Side-chain swaps in an antibody Fv against a PD1-like protein

The surface covered by the binder is built mostly from strands, with a few loop residues alongside, and it mixes aromatic rings, charged side chains and accessible backbone. It belongs to a predicted DNA-binding protein with a PD1-like DNA-binding motif, from the TACK group. Nothing here is measured in a laboratory: the structures are predicted, and each effect is judged by how a model rates the interface.

The target sequence is: MRSFDLKRVHLLRVDQGKEVLSEILRVCDENNIKAAIIIGLGLLSRSKIAFFDIETQSYRYMNVEEPMELASLVGNVSLKEGKPFAHVHVVLGDGRRALAGHLVEGYVGGTVEITIFELEGELVRDIVSGGLVLLNV

The starting antibody Fv is: VH: QVQLVQSGAEVKKPGASVKVSCKASGWTLAGFRINWMRQAPGQGLEWMGWIRTNDGKITYADKFQGRVTFTLDTSISTAYMELSRLRSDDTAVYYCARLFFDYLDDLDYWGQGTLVTVSS VL: DVVMTQSPLSLPVTLGQPASISCRSSQSLLKEEDESYLHWYLQKPGQSPQLLIYLVSIRASGVPDRFSGSGSGTDFTLKISRVEAEDVGVYYCMQDSYYPITFGQGTKLEIK

A model of the two together, with the target as the first chain:
């Protein structure tokens, strides 16, 4: 377990046509953000998500070609090999069903609003633990 | 540095066997699949199968079933591929790889390749 | 087995010009969740294969934006908007929707 002090809260609007993860990482890189918690909401016009299939012990991917509410975006920003890396899970909804998983790619359909809680210091991911990309905490 | 490091080139006669090693350097062989591919001179890539490091489950491509054996030594983070009853058309570069797709990582890790030459 | 057919097999290109490589599968690669498990690799001379594009259209980390992938079902395309000298090598499509994993024959890109 590691503890961090809060440094600054940033509000980011991601406009239509942009990809959410790329924009979060661009903003973090430009502002030298090395550790953060992120939350968000909005609308995605299309996205790709992944989930772990216990039966096959592998990830399965879903291509969501229809607009979906980004009802929840939760994740963190850390350093992976010295560069910003976002680990993000989402809940997408259309009023009848919800789809959830690891966000691989998400294009904004109207707007997406992201809150970045920048932490003091660095949060690093360690690639060497069994070939998994793990937080070093 | 995270790497897969393979054993050196080998020259074999028809009918012999070869065993190629693939060692994880900078990480351990836990919790992922090691794939084996080969590439004959001037030819494309051919998948031979994989072994899963956490439980030793194996999938062989049908073409190699009965001639190929995958094994692990997790104490030294090393996977092995043994091909028996070699013939001249088994001459190829043999690769081990961890493919990104299994672990939500956008990086592949390929060994450097091991040339196996089968000649009389 | 799923047969992956690339065209062309040899692709001489002038520096700065676009290039396009086609990959066709013998059956649809659409897996359960509407995703085609189709990937593109580059093998530069004397090197191991390197991932360029995964899941049809997503560029791997560090791959320049002049590379793009598209397609669905059985027909897939890799495009290079402006060929550079470091793009020389053999390009492979690969499918992982069905076992055995299969590769295309390769497309050798050369600067003419």
């Amino acid at each position: 377990m590691r503890s961090f002090d809060l440094k600054r809260v940033h509000l980011l609007r991601v406009d239509q046509g942009k990809e959410v993860l790329s924009e979060i990482l661009r903003v973090c890189d430009e502002n030298n953000i090395k550790a953060a918690i992120i939350i968000g909401l909005g609308l995605l016009s299309r996205s790709k998500i992944a989930f772990f299939d216990i039966e096959t012990q592998s990830y399965r991917y879903m291509n969501v070609e229809e607009p979906m509410e980004l009802a929840s975006l939760v994740g963190n920003v850390s350093l992976k090999e010295g560069k910003p890396f976002a680990h993000v899970h989402v809940v997408l909804g259309d009023g009848r069903r919800a789809l959830a998983g690891h966000l691989v790619e998400g294009y904004v359909g109207g707007t997406v609003e992201i809150t970045i809680f920048e932490l003091e210091g660095e949060l690093v991911r360690d690639i060497v633990s069994g070939g998994l990309v793990l937080l070093n905490v | 540095q995270v790497q897969l490091v393979q054993s050196g080139a080998e020259v074999k006669k028809p009918g012999a066997s070869v065993k190629v090693s693939c060692k994880a350097s900078g990480w351990t062989l836990a919790g992922f699949r090691i794939n084996w591919m080969r590439q004959a001179p001037g030819q494309g890539l051919e998948w031979m199968g994989w072994i899963r490091t956490n439980d030793g489950k194996i999938t062989y491509a049908d073409k190699f079933q009965g001639r190929v054996t995958f094994t692990l030594d997790t104490s030294i983070s090393t996977a092995y591929m043994e091909l028996s009853r070699l013939r001249s058309d088994d001459t190829a570069v043999y690769y081990c790889a961890r493919l990104f797709f299994d672990y939500l990582d956008d990086l592949d890790y390929w060994g450097q390749g091991t040339l196996v030459t089968v000649s009389s | 087995d799923v047969v992956m057919t690339q065209s062309p097999l040899s692709l001489p290109v002038t520096l700065g010009q676009p290039a396009s490589i086609s990959c066709r599968s013998s059956q649809s690669l659409l897996k359960e969740e509407d995703e085609s498990y189709l990937h593109w690799y580059l093998q530069k001379p004397g090197q191991s294969p390197q991932l360029l594009i995964y899941l049809v259209s997503i560029r791997a980390s560090g791959v320049p934006d002049r590379f793009s992938g598209s397609g669905s079902g059985t027909d897939f395309t890799l495009k290079i908007s402006r060929v550079e000298a470091e793009d020389v090598g053999v390009y492979y499509c690969m499918q992982d929707s069905y076992y055995p994993i299969t590769f295309g024959q390769g497309t050798k890109l050369e600067i003419k």

Numbering runs sequentially along each chain and follows no antibody scheme. Binder residues are marked heavy-chain or light-chain. Each variant is compared with the parent, meaning the best design so far.

The first variant carries heavy-chain Y103P in CDR-H3, where the tyrosine rests against target L132. It ranks better and becomes the parent. The proline lies against target Y59, Y61 and H102, and its neighbours rearrange. Heavy-chain L104 leaves the two target tyrosines for F85 and a backbone hydrogen bond to K80, heavy-chain F100 reaches target Y61, and heavy-chain D105 gives up its salt bridge to target K80. The compact, rigid ring probably both fits the aromatic patch and shapes the loop.

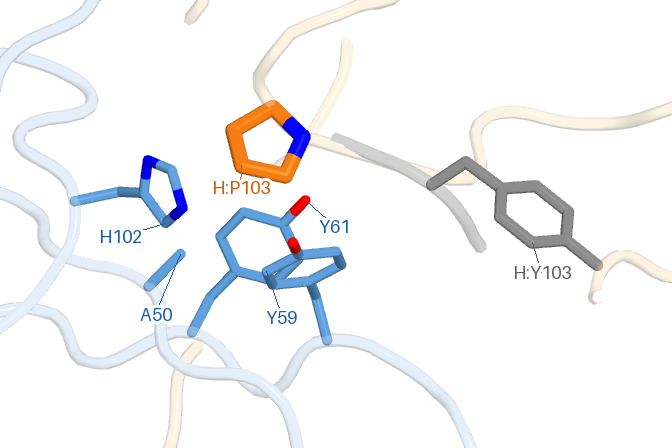
Heavy-chain Y103P beside target A50, Y59, Y61 and H102, with the old binder overlaid on the new pose, the old side chain gray, the new one orange and target residues blue. Only one of the repeated predictions is pictured each time, with dashes for its possible hydrogen bonds; the discussion ignores those that don't recur across predictions.

Heavy-chain P103T replaces that proline, and its packing on target Y59, Y61 and H102, with a small polar residue. Predicted affinity decreases. Threonine only grazes target Y59, and heavy-chain L104 returns to the tyrosines, losing target K80 and F85. This reversal suggests that proline helps to position its neighbour.

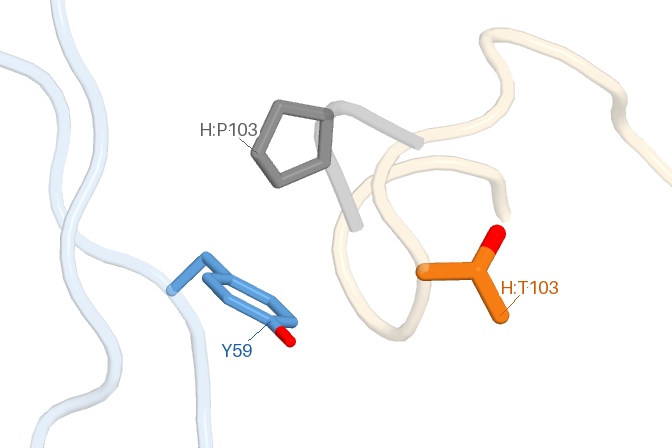
Heavy-chain P103T near target Y59, with the old binder overlaid on the new pose.

The next variant combines heavy-chain R98E and D102G with light-chain E35R. In the parent, the arginine hydrogen-bonds to the backbone of target G131, the aspartate touches target Y59, and the glutamate pairs with target K48 while contacting Y61 and N63. The variant scores far below the parent, and the model cannot place it reliably. Two charge reversals and a more flexible loop are all plausible causes, but they cannot be separated.

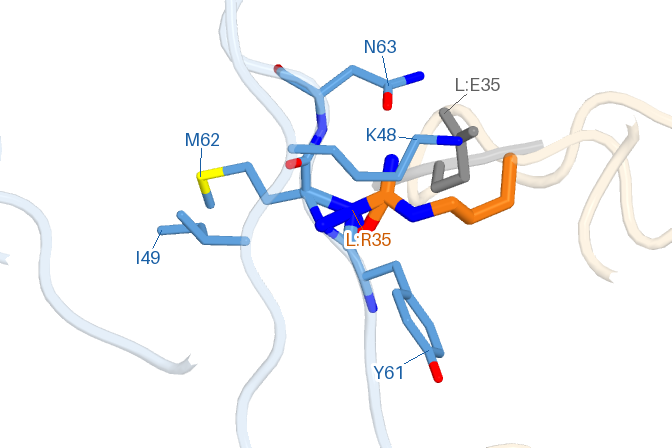
Light-chain E35R with target K48, Y61 and N63.

Light-chain S57L enlarges a CDR-L2 serine that only brushes target K48 and E105. It ranks far worse, with no dependable model of the complex. Leucine may be too bulky or too nonpolar for a place beside two charged side chains.

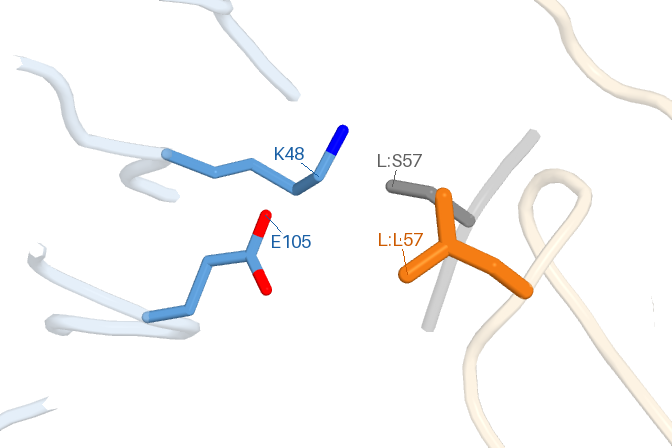
Light-chain S57L with target K48 and E105.

In CDR-L1, light-chain D34W replaces an aspartate that forms a salt bridge with target R60. The variant scores below the parent. Tryptophan spreads over target F51, R60, Y61 and M62, but the broader contact apparently does not repay the loss of the charge pair.

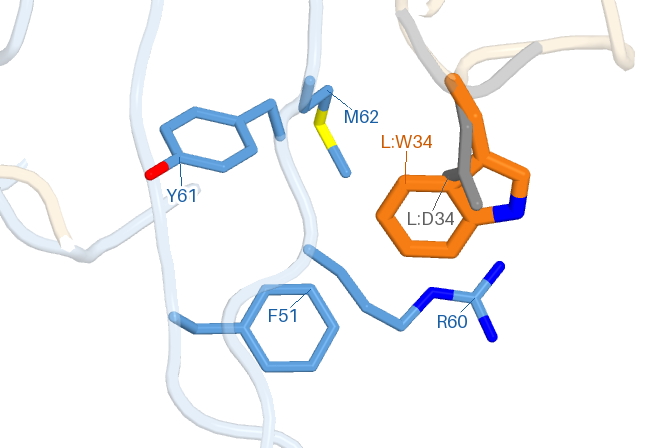
Light-chain D34W with target F51, R60, Y61 and M62.

Heavy-chain R33Y, R52H and P103E come together. Both arginines hydrogen-bond to the backbone of target T56, the second also touches Q57, and the proline occupies the aromatic patch. Predicted affinity decreases. All three replacements make only glancing contact: tyrosine with target T56, histidine with Q57, and glutamate with Y59 and Y61. Either the lost hydrogen bonds or the lost proline packing could be responsible.

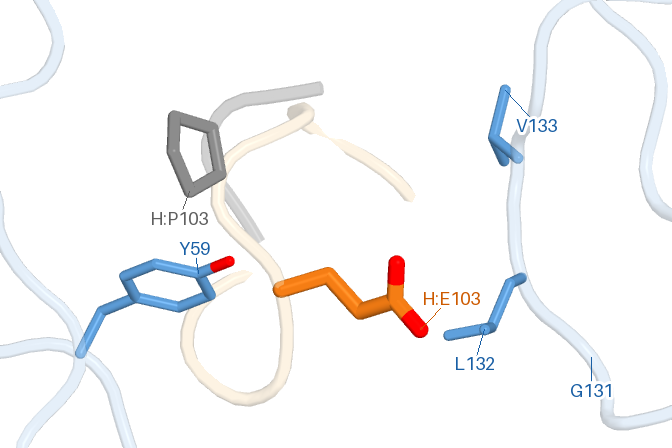
Heavy-chain P103E with target Y59, G131, L132 and V133, the old binder overlaid on the new pose.

Another variant joins heavy-chain L104F to light-chain D34E and Y37V. The leucine lies against target F85 and H87 and bonds through its backbone to K80. The aspartate pairs with target R60, while the tyrosine both packs against target Y61 and hydrogen-bonds to its backbone. The combination ranks worse. Phenylalanine keeps the leucine's contacts and adds target H102 and V133, and glutamate preserves the salt bridge, but valine makes no lasting contact. Losing the tyrosine is the likeliest cost, although that swap is not isolated.

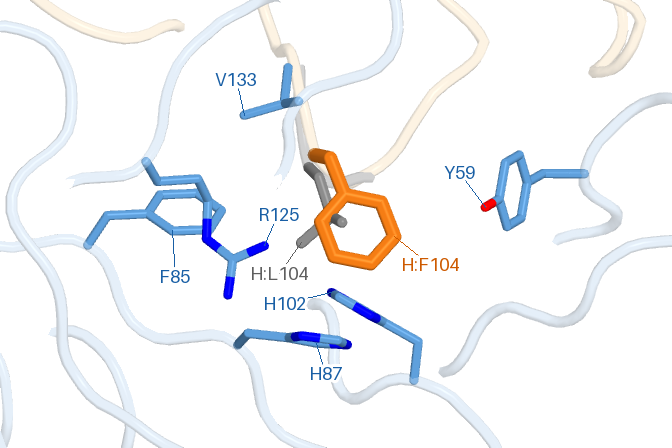
Heavy-chain L104F with target F85, H87, H102 and V133.

Heavy-chain P103N puts an amide in place of the ring that meets target Y59, Y61 and H102. Predicted affinity decreases sharply, and no trustworthy pose emerges. Like threonine, asparagine lacks proline's backbone constraint and nonpolar ring, though there are no contacts to explain the larger penalty.

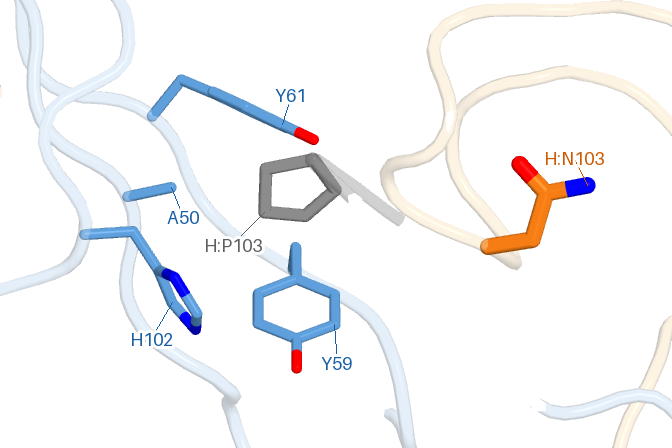
Heavy-chain P103N overlaid on the parent's pose, with target A50, Y59, Y61 and H102.

Heavy-chain L107R changes a CDR-H3 leucine that has no consistent contact with the target. The variant scores above the parent and takes its place. Arginine forms a salt bridge with E81 in a target loop. Elsewhere, light-chain D34 gains a backbone hydrogen bond to target N63 and light-chain L55 meets target K48, while heavy-chain R98 loses its bond to target G131. The gain could come from the new charge pair, from these shifts, or from removing the leucine.

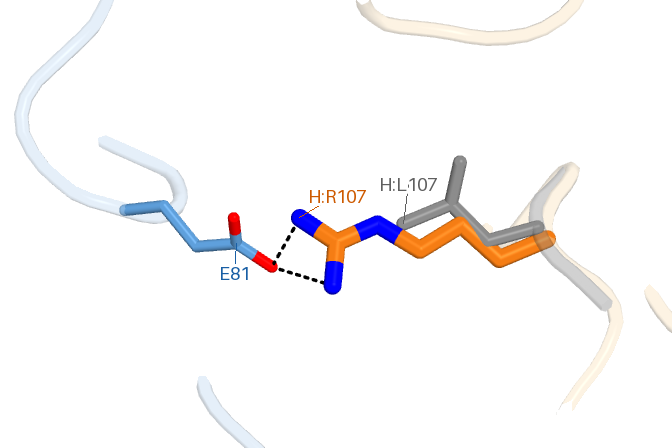
Heavy-chain L107R with target E81.

Heavy-chain D102W and L104E are next combined with light-chain E32Y. The aspartate touches target Y59, the leucine now sits against target F85, H87 and H102, and the glutamate lies at the edge of target R60. This variant ranks far worse. Yet tryptophan adds target L132, the new glutamate hydrogen-bonds to both histidines, and tyrosine rests on target R60. Burying a carboxylate among rings may cost more than those bonds return. The other swaps may contribute too, as may the lost salt bridge between light-chain E33 and target R60.

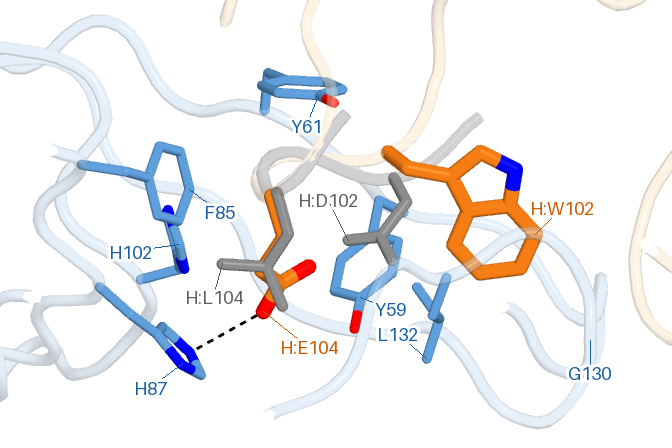
Heavy-chain L104E and D102W with target Y59, F85, H87, H102 and L132.

Heavy-chain F101T removes a ring that only skims target F52, Q57, S58 and Y59. Predicted affinity is essentially unchanged, and the parent stays. Threonine makes a backbone hydrogen bond to target Y61, and heavy-chain A30 loses contact with target G130. The phenyl ring appears dispensable.

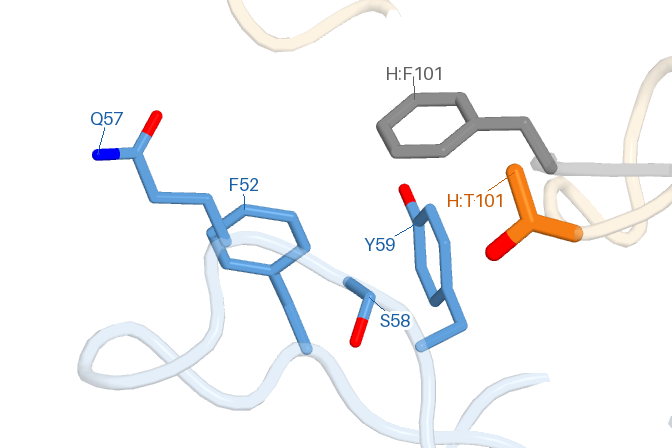
Heavy-chain F101T with target F52, Q57, S58 and Y59.

Light-chain I58W alters a CDR-L2 isoleucine lying against target K48, V104 and E105. It scores far below the parent. Tryptophan keeps target V104 and E105 but loses K48, and heavy-chain contacts with target T56, Y61 and G130 also drop away. The large ring may push the whole Fv into a poorer fit.

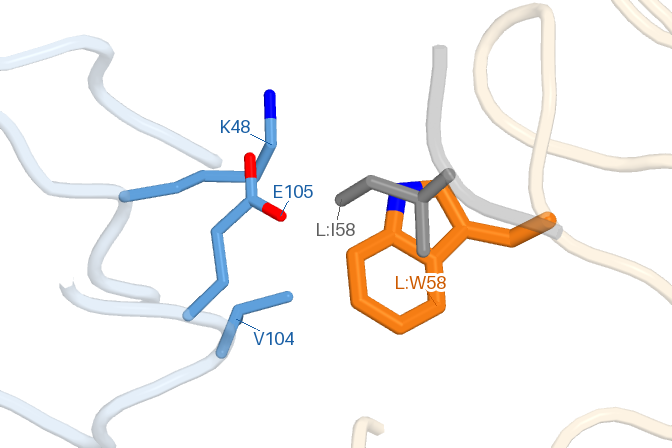
Light-chain I58W with target K48, V104 and E105.

Heavy-chain R107T takes away the arginine paired with target E81. The variant ranks level with the parent, which is retained. Threonine has no stable contact with the target, so the salt bridge seems to matter little. The earlier gain at this position may owe more to replacing leucine with a polar residue.

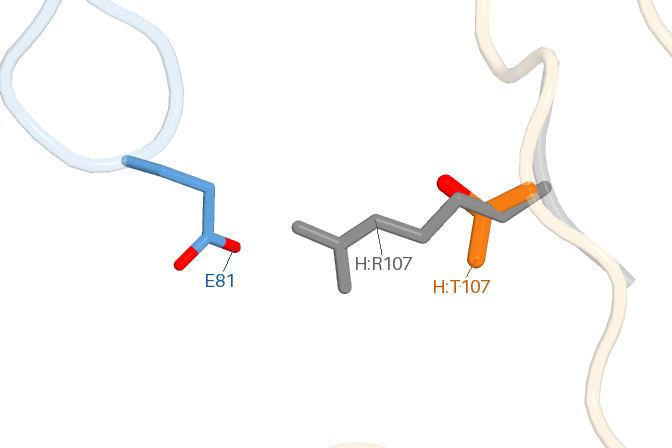
Heavy-chain R107T with target E81.

Heavy-chain G26T and F101T are then joined with light-chain I58L. The glycine has no regular target contact, the phenylalanine loosely borders target F52 and Q57 to Y59, and the isoleucine touches target K48, V104 and E105. Predicted affinity increases, and all three swaps pass into the new parent. Heavy-chain T26 just reaches target G131, heavy-chain T101 hydrogen-bonds to the backbone of target Y59 and through its own backbone to Y61, and light-chain L58 keeps only target K48. Heavy-chain R98 also regains its bond to target G131. Since heavy-chain F101T is neutral alone, the benefit presumably involves the other swaps, but no single one can be credited.

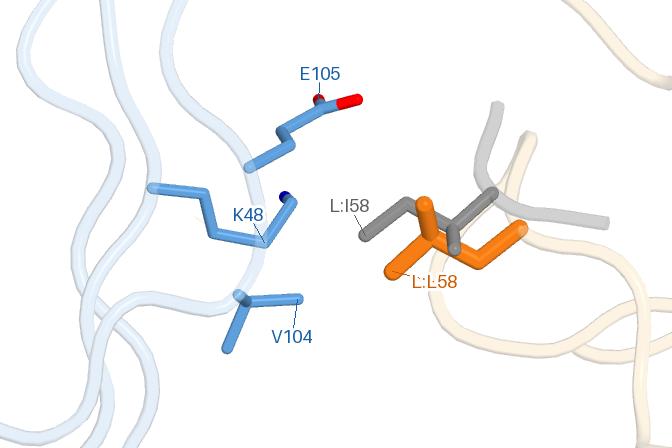
Light-chain I58L with target K48, V104 and E105.

Heavy-chain F32Y adds a hydroxyl to a CDR-H1 ring that rests on target G131 and L132. The variant ranks worse. Tyrosine hydrogen-bonds to the backbone of both residues but no longer packs against L132. Heavy-chain R98 and T101 lose their bonds to target G131 and Y59, respectively, and heavy-chain T28 loses its packing on target G130. Accommodating the hydroxyl seems to disturb more than it adds.

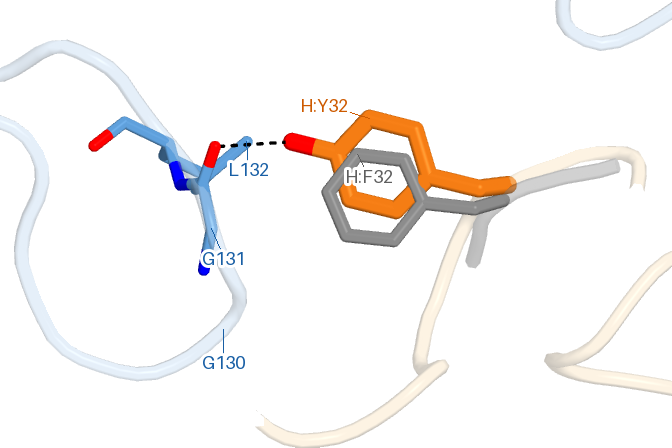
Heavy-chain F32Y with target G130, G131 and L132.

Light-chain D34I replaces an aspartate that, in this parent, makes a backbone hydrogen bond to target N63. Predicted affinity decreases. Isoleucine still bonds to N63 and adds packing on target M62, but light-chain E33 loses its salt bridge to target R60. As with tryptophan here, a hydrophobic residue appears to weaken the loop's charge pairing with that arginine.

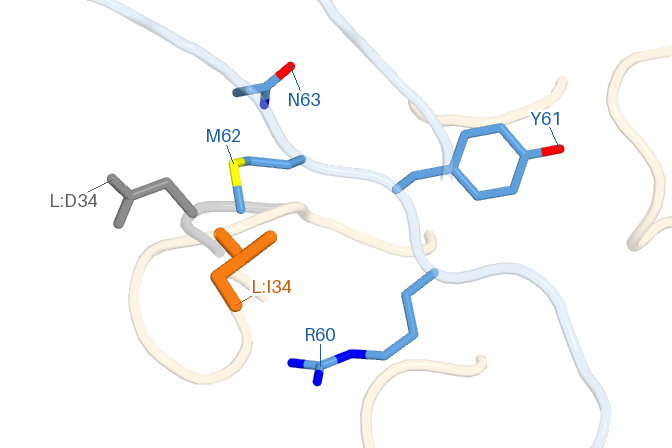
Light-chain D34I with target R60, Y61, M62 and N63.

Light-chain E35L exchanges a glutamate that pairs with target K48, touches Y61 and hydrogen-bonds to N63. The variant scores far below the parent. Leucine still lies against target K48 and Y61 but can make neither polar interaction, and light-chain Y37 stops packing on target Y61. The carboxylate probably matters, which is also consistent with the combined variant that places arginine here.

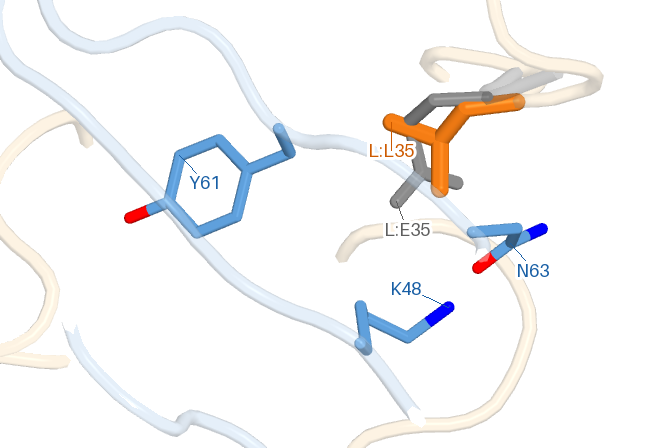
Light-chain E35L with target K48, Y61 and N63.

The best design overall carries heavy-chain G26T, F101T, Y103P and L107R with light-chain I58L. It ranks far better than the start, and its interface is predicted with confidence.

Its sequence is: VH: QVQLVQSGAEVKKPGASVKVSCKASTWTLAGFRINWMRQAPGQGLEWMGWIRTNDGKITYADKFQGRVTFTLDTSISTAYMELSRLRSDDTAVYYCARLFTDPLDDRDYWGQGTLVTVSS VL: DVVMTQSPLSLPVTLGQPASISCRSSQSLLKEEDESYLHWYLQKPGQSPQLLIYLVSLRASGVPDRFSGSGSGTDFTLKISRVEAEDVGVYYCMQDSYYPITFGQGTKLEIK

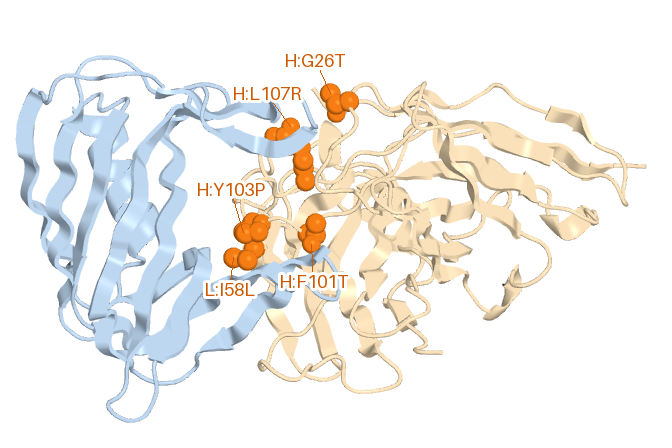
The whole final complex, with the target pale blue, the binder pale orange and the side chains that differ from the start as orange spheres.

The predictions favor a binder whose CDR-H3 fits closely against the target's aromatic residues. Proline at heavy-chain 103, against target A50, Y59, Y61 and H102, is preferred to tyrosine, threonine and asparagine. Leucine at heavy-chain 104 covers target F85, H87 and H102, although its alternatives appear only in combinations. The same caution applies to light-chain Y37 and heavy-chain R33, R52 and R98, whose side chains hydrogen-bond to the target's backbone.

Around this core, the predictions favor an acidic CDR-L1 facing target K48 and R60, especially glutamate at light-chain 35 and also aspartate at 34. They prefer phenylalanine to tyrosine at heavy-chain 32, a small serine at light-chain 57, and a medium aliphatic residue at light-chain 58. Heavy-chain 101 tolerates threonine, and heavy-chain 107 accepts either arginine or threonine. The swaps to avoid are those that make the acidic loop hydrophobic, add bulk to CDR-L2 or, less certainly, put charge into the aromatic patch. On this surface, extra contacts often fail to raise predicted affinity when they displace existing ones.